The target is a bacterial HNH domain-containing protein.

Target sequence: MFASPEREAGMIGEYECELCERIVGEVTKHHLIPRTRHSNKKNKKEFDRTEVRTRLALFCRPCHKQVHAVLTEKQLERDYNTLDFLKEHEEIAKFIAWIKTKPAGTQVTVRTNKKKGR

Starting nanobody, numbered sequentially along its chain: QVQLVETGGGLVQAGGSLRLSCAASGRTSRIKSMAWFRQAPGTEREFVALIVLEDITDYADSVKGRFVISRDNDKNMAYLQMNSLKSEDTAIYYCGAILRASSGNLAEEEAYNYWGQGTQVTVSS

Co-folded model of the target and the binder:
């Protein structure tokens, strides 16, 4: 279960947003791997445990809101559970290209998936 | 651009302790993840410990319970406290860092974008 971006406590400090790559003053945590869906083994189970415990991304609030506006929790868990997959999504990629041109702290109104469902 | 510098290596007797430091310079933003790897002659670089953010840590089984990774919240510094040292801990210790997300396993050296030059740790019997 994913926490809403609006409800998640932000981490204050100078961070790089991992979606848009801007340097920002606040990020929130986005957990990429559902605990039960990823079991990509290499040699040892410890790689799997380490990956689960450490696979999170730090997103600025506009990027985090956009991810949840474009993708449902089920889609995130099933189809977009890596940062590479998220960045390959057409609407996410377009948003990244746009927001990279904006100063940190730019207020952004994001659209919901309901508009795209038509 | 980030430069990493390891310090604190040296010669120590088995059973002793050392504390390694890794200082990152060239950027003011906080580094998401820092790690220590080590390499003995004739071997591949092996994972030792990692820290994500300020408190998410993991360790190689061979050092668990003996080594503690930590970092300074106000600076981009990481530390490796090495206790109960054994001769098999002899190696060059490298600090690695990621400024942004990797899609890979953080216990693999390919996950890290920046590396220091290494510091030698030698444990005598």
């Amino acid at each position: 279960m994913f926490a809403s971006p609006e409800r998640e406590a932000g981490m204050i400090g100078e961070y790089e947003c991992e979606l848009c790559e801007r340097i920002v003053g606040e990020v929130t945590k986005h957990h990429l791997i559902p605990r039960t869906r990823h079991s990509n083994k290499k040699n040892k189970k410890e790689f799997d445990r380490t990956e689960v415990r450490t696979r999170l991304a730090l997103f600025c609030r506009p990027c985090h809101k956009q991810v949840h506006a474009v993708l449902t929790e089920k889609q995130l868990e099933r189809d977009y559970n890596t940062l590479d997959f998220l960045k390959e999504h057409e609407e996410i990629a377009k948003f990244i290209a746009w927001i990279k041109t904006k100063p940190a702290g730019t207020q952004v109104t994001v659209r919901t998936n309901k508009k795209k469902g038509r | 651009q980030v430069q990493l510098v390891e310090t604190g290596g040296g010669l120590v007797q088995a059973g002793g302790s050392l504390r390694l430091s890794c200082a990152a310079s060239g950027r003011t933003s906080r580094i998401k993840s820092m790690a220590w790897f080590r390499q003995a002659p004739g071997t591949e670089r092996e994972f030792v410990a990692l820290i994500v953010l300020e408190d998410i840590t993991d360790y190689a089984d061979s050092v668990k319970g003996r080594f503690v990774i930590s970092r300074d919240n106000d600076k981009n510094m990481a530390y490796l406290q090495m206790n109960s040292l054994k001769s098999e801990d002899t190696a060059i210790y490298y600090c690695g860092a990621i400024l942004r997300a990797s899609s890979g396993n953080l216990a693999e050296e390919e996950a890290y974008n920046y590396w220091g030059q290494g510091t030698q740790v030698t444990v005598s019997s």

All structures and binding changes here come from computation, with none measured in the lab.

## Design 1: Ser29Lys

Ser29Lys, in the nanobody's CDR1, is predicted to bind worse than the starting sequence, which remains the parent. Ser29 nestles against the target's Glu14, Tyr15 and Ile23. With lysine the model finds no reliable pose, perhaps because the long side chain fits poorly there despite the nearby acid.

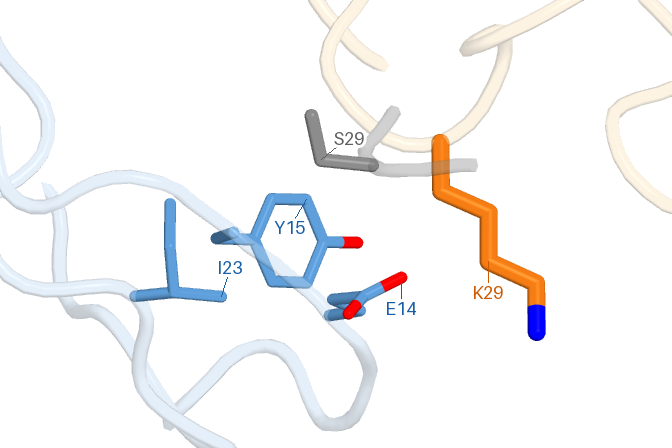
Ser29Lys beside target Glu14, Tyr15 and Ile23, with the old side chain gray, the new one orange and target residues blue. Dashes in these pictures mark polar contacts in a single prediction; the description keeps to bonds found in a majority of the models.

## Design 2: Ile56Tyr

The calculation disfavors Ile56Tyr in CDR2. Ile56 only grazes the target's Arg53, Thr54 and Leu56. An aromatic ring could in principle extend such a light contact, but the variant's placement is uncertain, so the contacts offer no explanation.

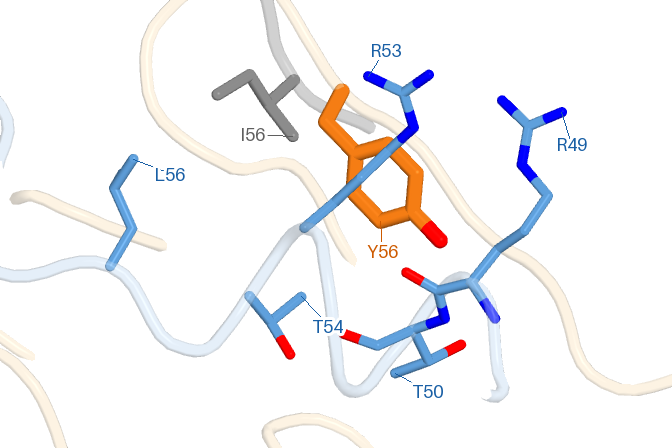
Ile56Tyr with target Arg53, Thr54 and Leu56.

## Design 3: Arg30Thr

Arg30Thr in CDR1 underperforms in silico. Arg30 lies against target Tyr15 and forms a backbone-to-backbone hydrogen bond with target Glu14. Threonine could still make that bond, yet no dependable pose emerges, suggesting that arginine's length or charge matters too.

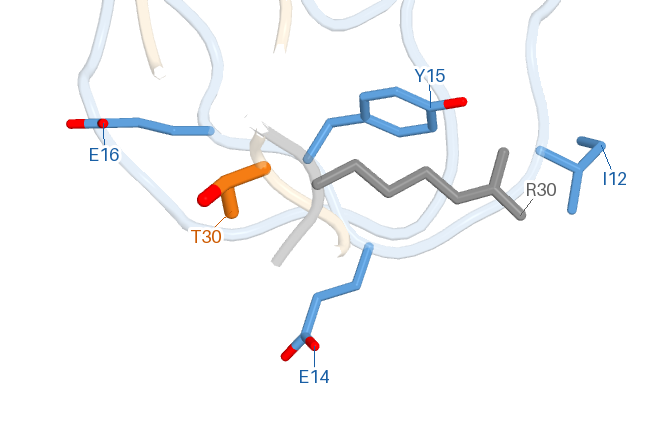
Arg30Thr near target Glu14, Tyr15 and Glu16.

## Design 4: Asp58Ala/Ala101Gly

Asp58Ala/Ala101Gly comes out behind in the prediction. In CDR2, Asp58 hydrogen-bonds to target Thr50 and forms a salt bridge with target Arg53. In CDR3, Ala101 touches target Glu18 and bonds to it through the backbone. The trimmed variant cannot be placed with confidence, and neither edit can be blamed individually.

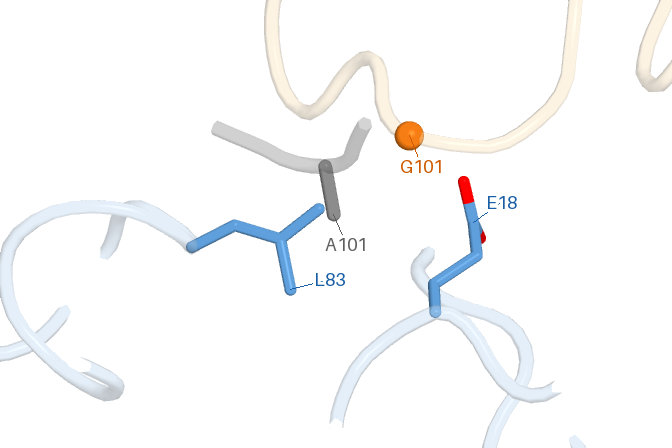
Ala101Gly with target Glu18 and Leu83.

## Design 5: Ile56Glu

By the model, Ile56Glu is less likely to bind. An acid might seem a natural partner for target Arg53, which Ile56 brushes, but no convincing complex forms. With tyrosine also disfavored, this position may prefer a medium-sized aliphatic side chain.

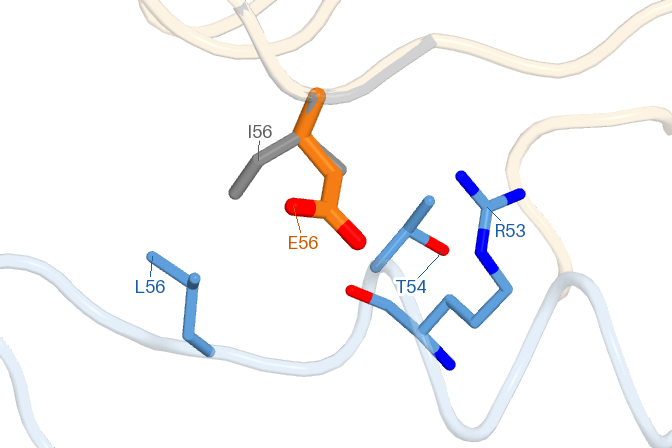
Ile56Glu, laid onto the parent's pose, near target Arg53, Thr54 and Leu56.

## Design 6: Leu50Tyr

Leu50Tyr in CDR2 is predicted to bind worse. Leu50 sits just within reach of Thr50 and Thr54 on a target helix. Tyrosine leaves the pose unresolved, so crowding by the larger ring is only a possible cause.

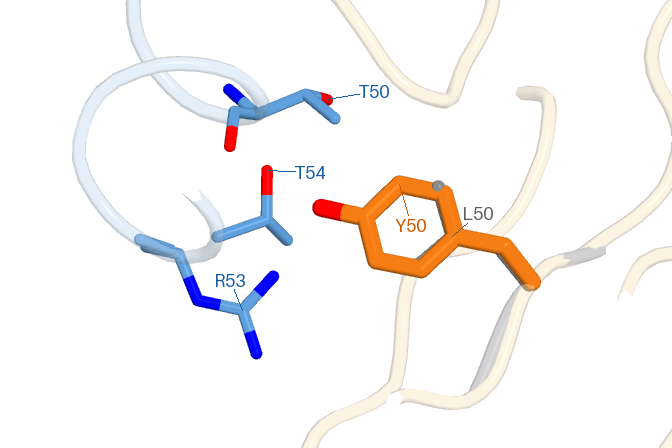
Leu50Tyr, overlaid on the parent's pose, with target Thr50, Arg53 and Thr54.

## Design 7: Arg30Met/Ala107Leu

Arg30Met/Ala107Leu is disfavored by the calculation. Methionine keeps much of the length that Arg30 lays against target Tyr15, but drops the charge. Leucine enlarges CDR3's Ala107, which scarcely reaches target Thr50. The resulting pose is uncertain. A role for Arg30's charge would fit the threonine result, although Leu107 could also be responsible.

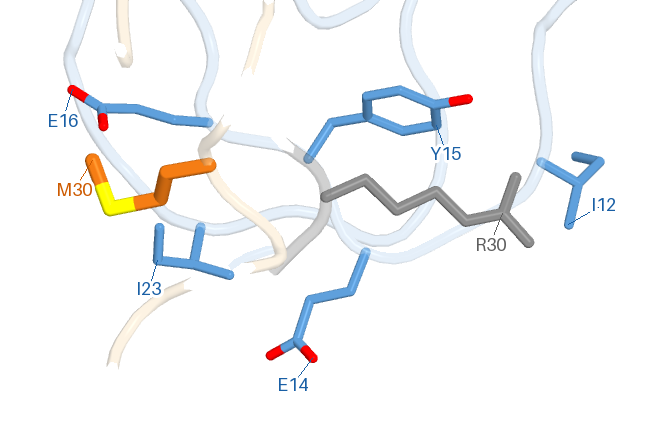
Arg30Met, placed on the parent's pose, near target Glu14, Tyr15 and Glu16.

## Design 8: Val52Trp/Ser103Tyr

The aromatic pair Val52Trp/Ser103Tyr underperforms in silico. CDR2's Val52 rests on target Thr54, while CDR3's Ser103 lightly contacts target Glu51 and Arg55. The model settles on no clear arrangement for the variant, and either ring may be too bulky.

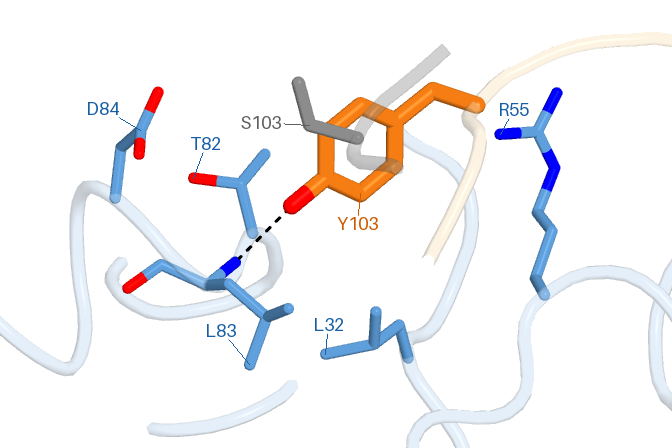
Ser103Tyr among target Leu32, Arg55, Thr82 and Leu83.

## Design 9: Leu53Arg

Leu53Arg in CDR2 comes out far behind in the prediction. Leu53 fits against the target's Met11, Lys29 and Leu58, whereas arginine yields no trustworthy pose. A likely reason is that it brings a positive charge into a largely hydrophobic patch, right beside a lysine.

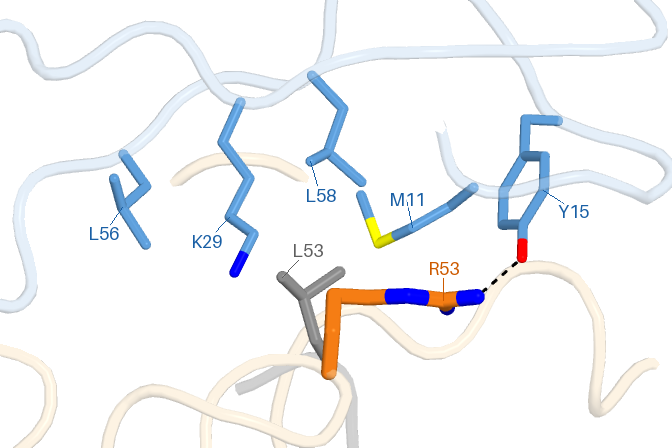
Leu53Arg facing target Met11, Lys29 and Leu58.

## Design 10: Ala101Asn/Ala107Tyr

Ala101Asn/Ala107Tyr is predicted to bind about as well as the parent, which stays in place. Asn101 keeps the backbone hydrogen bond to target Glu18 but loses alanine's packing there. Tyr107 trades a faint touch on target Thr50 for contact with target Glu51. Elsewhere, the binder's Lys32 stops packing on target Leu56, and Asp58 loses its hydrogen bond to target Thr50. The gains and losses may cancel.

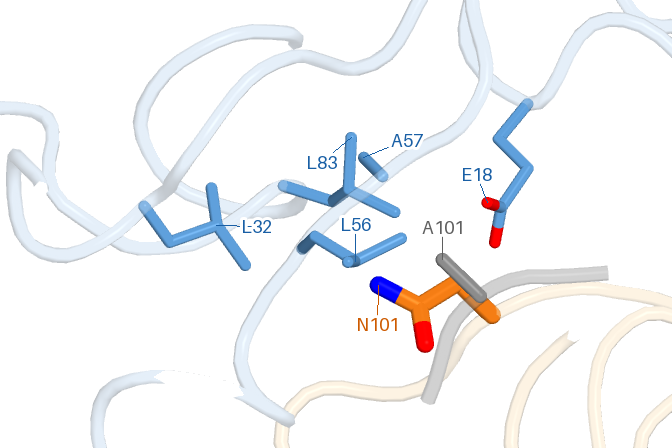
Ala101Asn near target Glu18, Ala57 and Leu83.

## Design 11: Thr57Ile

Thr57Ile in CDR2 is favored by the calculation and becomes the parent. Both residues hydrogen-bond to target Arg53 through the backbone, so the contacts do not explain the gain. Isoleucine keeps threonine's branched shape without the hydroxyl and may help steady the local backbone.

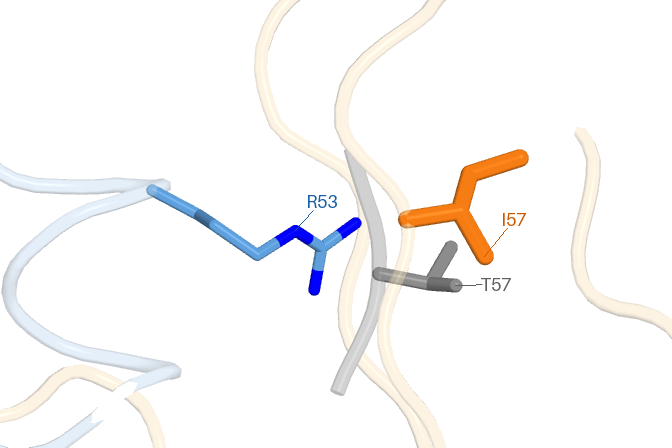
Thr57Ile beside target Arg53.

## Design 12: Lys32Glu

Lys32Glu in CDR1 is far less likely to bind, by the model. Lys32 forms a salt bridge with target Glu18, hydrogen-bonds to the backbone of target Leu56, and packs along both residues and target Leu58. Glutamate gives no credible pose, probably because it repels Glu18 and cannot donate the hydrogen bond.

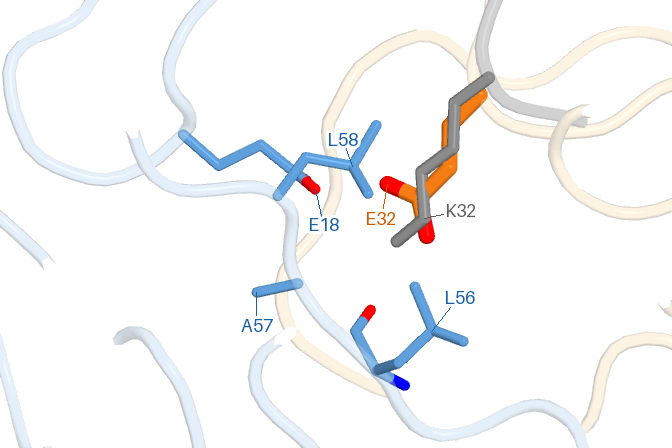
Lys32Glu, superimposed on the parent's pose, with target Glu18, Leu56 and Leu58.

## Design 13: Val52Tyr/Ile57Glu

Val52Tyr/Ile57Glu underperforms by a wide margin in silico. In the parent, Val52 leans on target Thr54 and Ile57's backbone bonds to target Arg53. The variant has no well-defined placement. An aromatic residue at 52 again accompanies a loss, hinting at limited room, but it has never been tried alone.

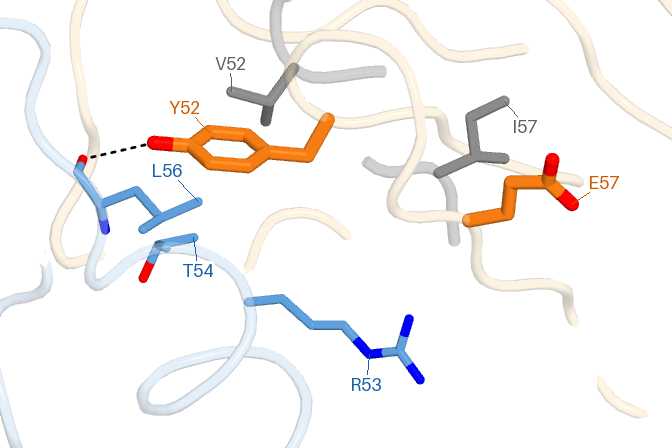
Val52Tyr/Ile57Glu next to target Arg53, Thr54 and Leu56.

## Design 14: Asp58Ala/Leu106Ile

Asp58Ala/Leu106Ile is predicted to bind better, and both edits are carried forward. Ala58 gives up the hydrogen bond to target Thr50 and the salt bridge to target Arg53, keeping only a slight touch on Thr50. In CDR3, Ile106 packs on target Thr54 as leucine did, and Ala101 gains contact with target Ala57. Credit cannot be divided, but Asp58's polar contacts appear dispensable here, perhaps because they barely repay the cost of shedding water.

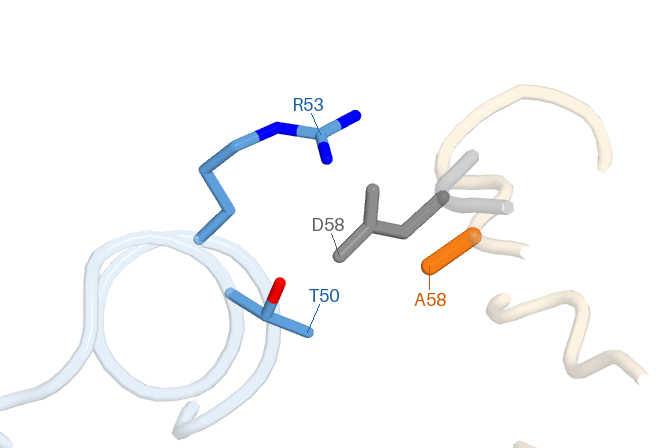
Asp58Ala with target Thr50 and Arg53.

## Design 15: Arg100Leu

The calculation strongly disfavors Arg100Leu in CDR3. Arg100 forms salt bridges with the target's Glu16 and Glu21, which leucine cannot make, and the pose becomes unreliable. This parent seems to depend on that charge pairing.

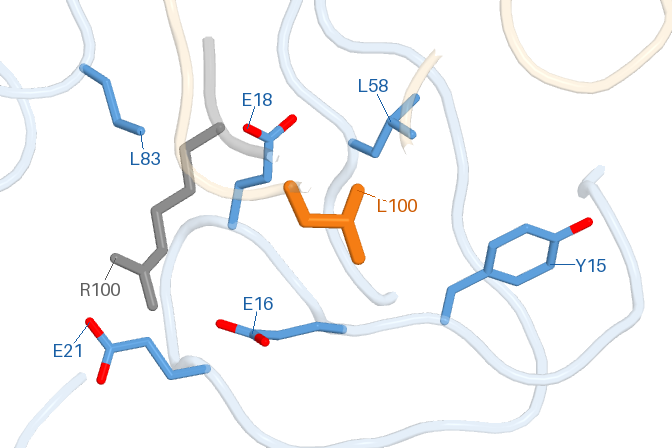
Arg100Leu near target Glu16, Glu18 and Glu21.

## Design 16: Arg100Leu/Ile106Pro

Arg100Leu/Ile106Pro comes out ahead in the prediction and becomes the parent. The pose shifts. Leu100 lacks arginine's salt bridges but lies against target Glu18, while Pro106 keeps the contact with target Thr54 and adds target Arg55.

The binder's Arg30 now pairs with target Glu16, which Arg27 releases, and Thr28 and Ser29 lose their contacts with target Glu14. In CDR2, Leu50 settles against target Thr54 and Ile56 against target Lys29.

Since Arg100Leu alone is strongly disfavored, proline makes the difference in this background. Its ring may constrain CDR3 to a shape that suits the new pose.

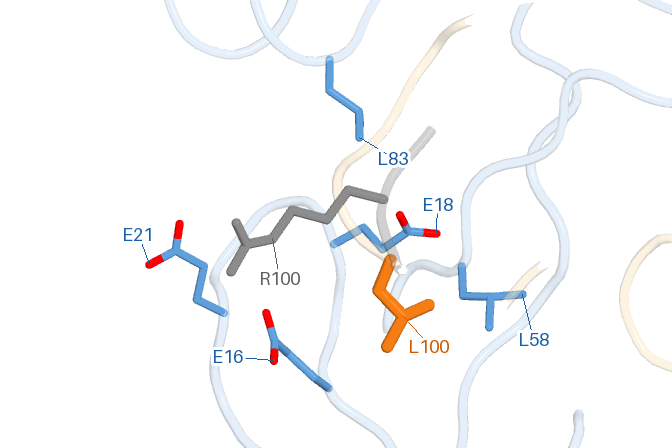
Arg100Leu with target Glu16, Glu18, Glu21 and Leu58.

## Design 17: Ala101Gly

Ala101Gly outperforms the parent in silico and takes its place. The backbone hydrogen bond to target Glu18 persists, so the contacts reveal no cause, though glycine's flexibility may suit the shifted loop. Both this edit and Asp58Ala were disfavored together in design 4, which suggests that their effects depend on the surrounding sequence.

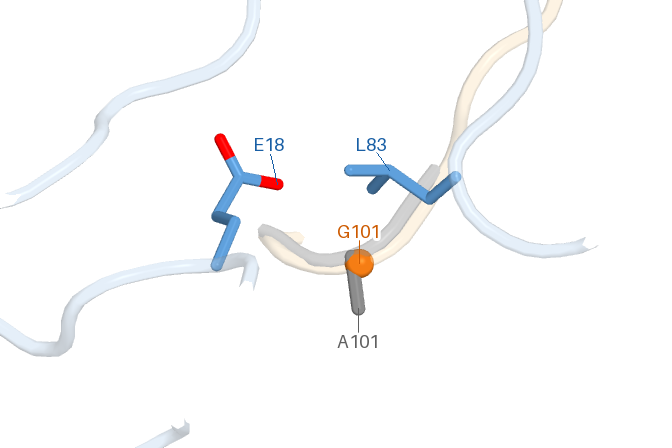
Ala101Gly beside target Glu18 and Leu83.

## Design 18: Ser103Asn/Pro106Ala

Ser103Asn/Pro106Ala is predicted to bind far worse and is not kept. Asn103 retains serine's backbone bond to target Arg55 and its contact with target Thr82. It adds packing on target Leu32 and Leu83 but loses the hydrogen bond to Leu83's backbone. Ala106 has no lasting target contact where proline met Thr54 and Arg55, and the binder's Asn105 stops packing on Arg55. Losing proline is a plausible cause, though the edits are not separated.

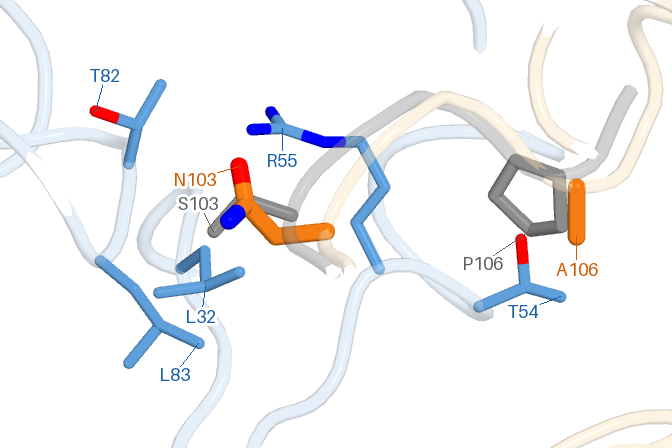
Ser103Asn/Pro106Ala with target Leu32, Thr54, Arg55, Thr82 and Leu83.

## What the predictions favor

The best overall is design 17, carrying Thr57Ile/Asp58Ala/Arg100Leu/Ala101Gly/Leu106Pro. It is predicted to bind far better than the starting nanobody, with a confidently modelled interface.

Final sequence: QVQLVETGGGLVQAGGSLRLSCAASGRTSRIKSMAWFRQAPGTEREFVALIVLEDIIAYADSVKGRFVISRDNDKNMAYLQMNSLKSEDTAIYYCGAILLGSSGNPAEEEAYNYWGQGTQVTVSS

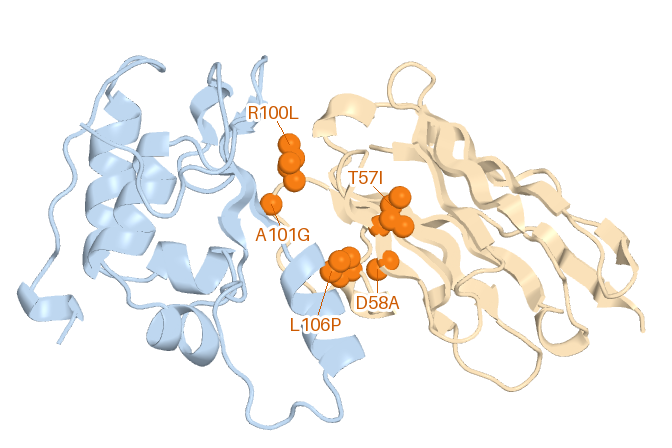
The final complex, with the target pale blue, the binder pale orange and side chains that differ from the start as orange spheres.

The predictions favor a binder with positive charge facing the target's Glu16 and Glu18, supplied here by Arg30 and Lys32. They also favor a hydrophobic side chain, Leu53, against the target's Met11, Lys29 and Leu58. Reversing the charge at 32 or adding one at 53 carries a large predicted penalty.

Around target Thr54, the model prefers compact nonpolar residues: Leu50, Val52, Ile56 and Pro106. Every design with an aromatic at 50, 52 or 56 is disfavored, as is glutamate at 56.

Backbone hydrogen bonds run from Ile57 to target Arg53, from Gly101 to target Glu18, and from Ser103 to target Arg55, with serine's hydroxyl also reaching the backbone of target Leu83. The calculation favors isoleucine at 57 and, in the final pose, glycine at 101.

Some salt bridges can go: the favored design has Ala58 and Leu100 in place of charged residues. The predictions argue against introducing Leu100 alone, however, and support it alongside Pro106.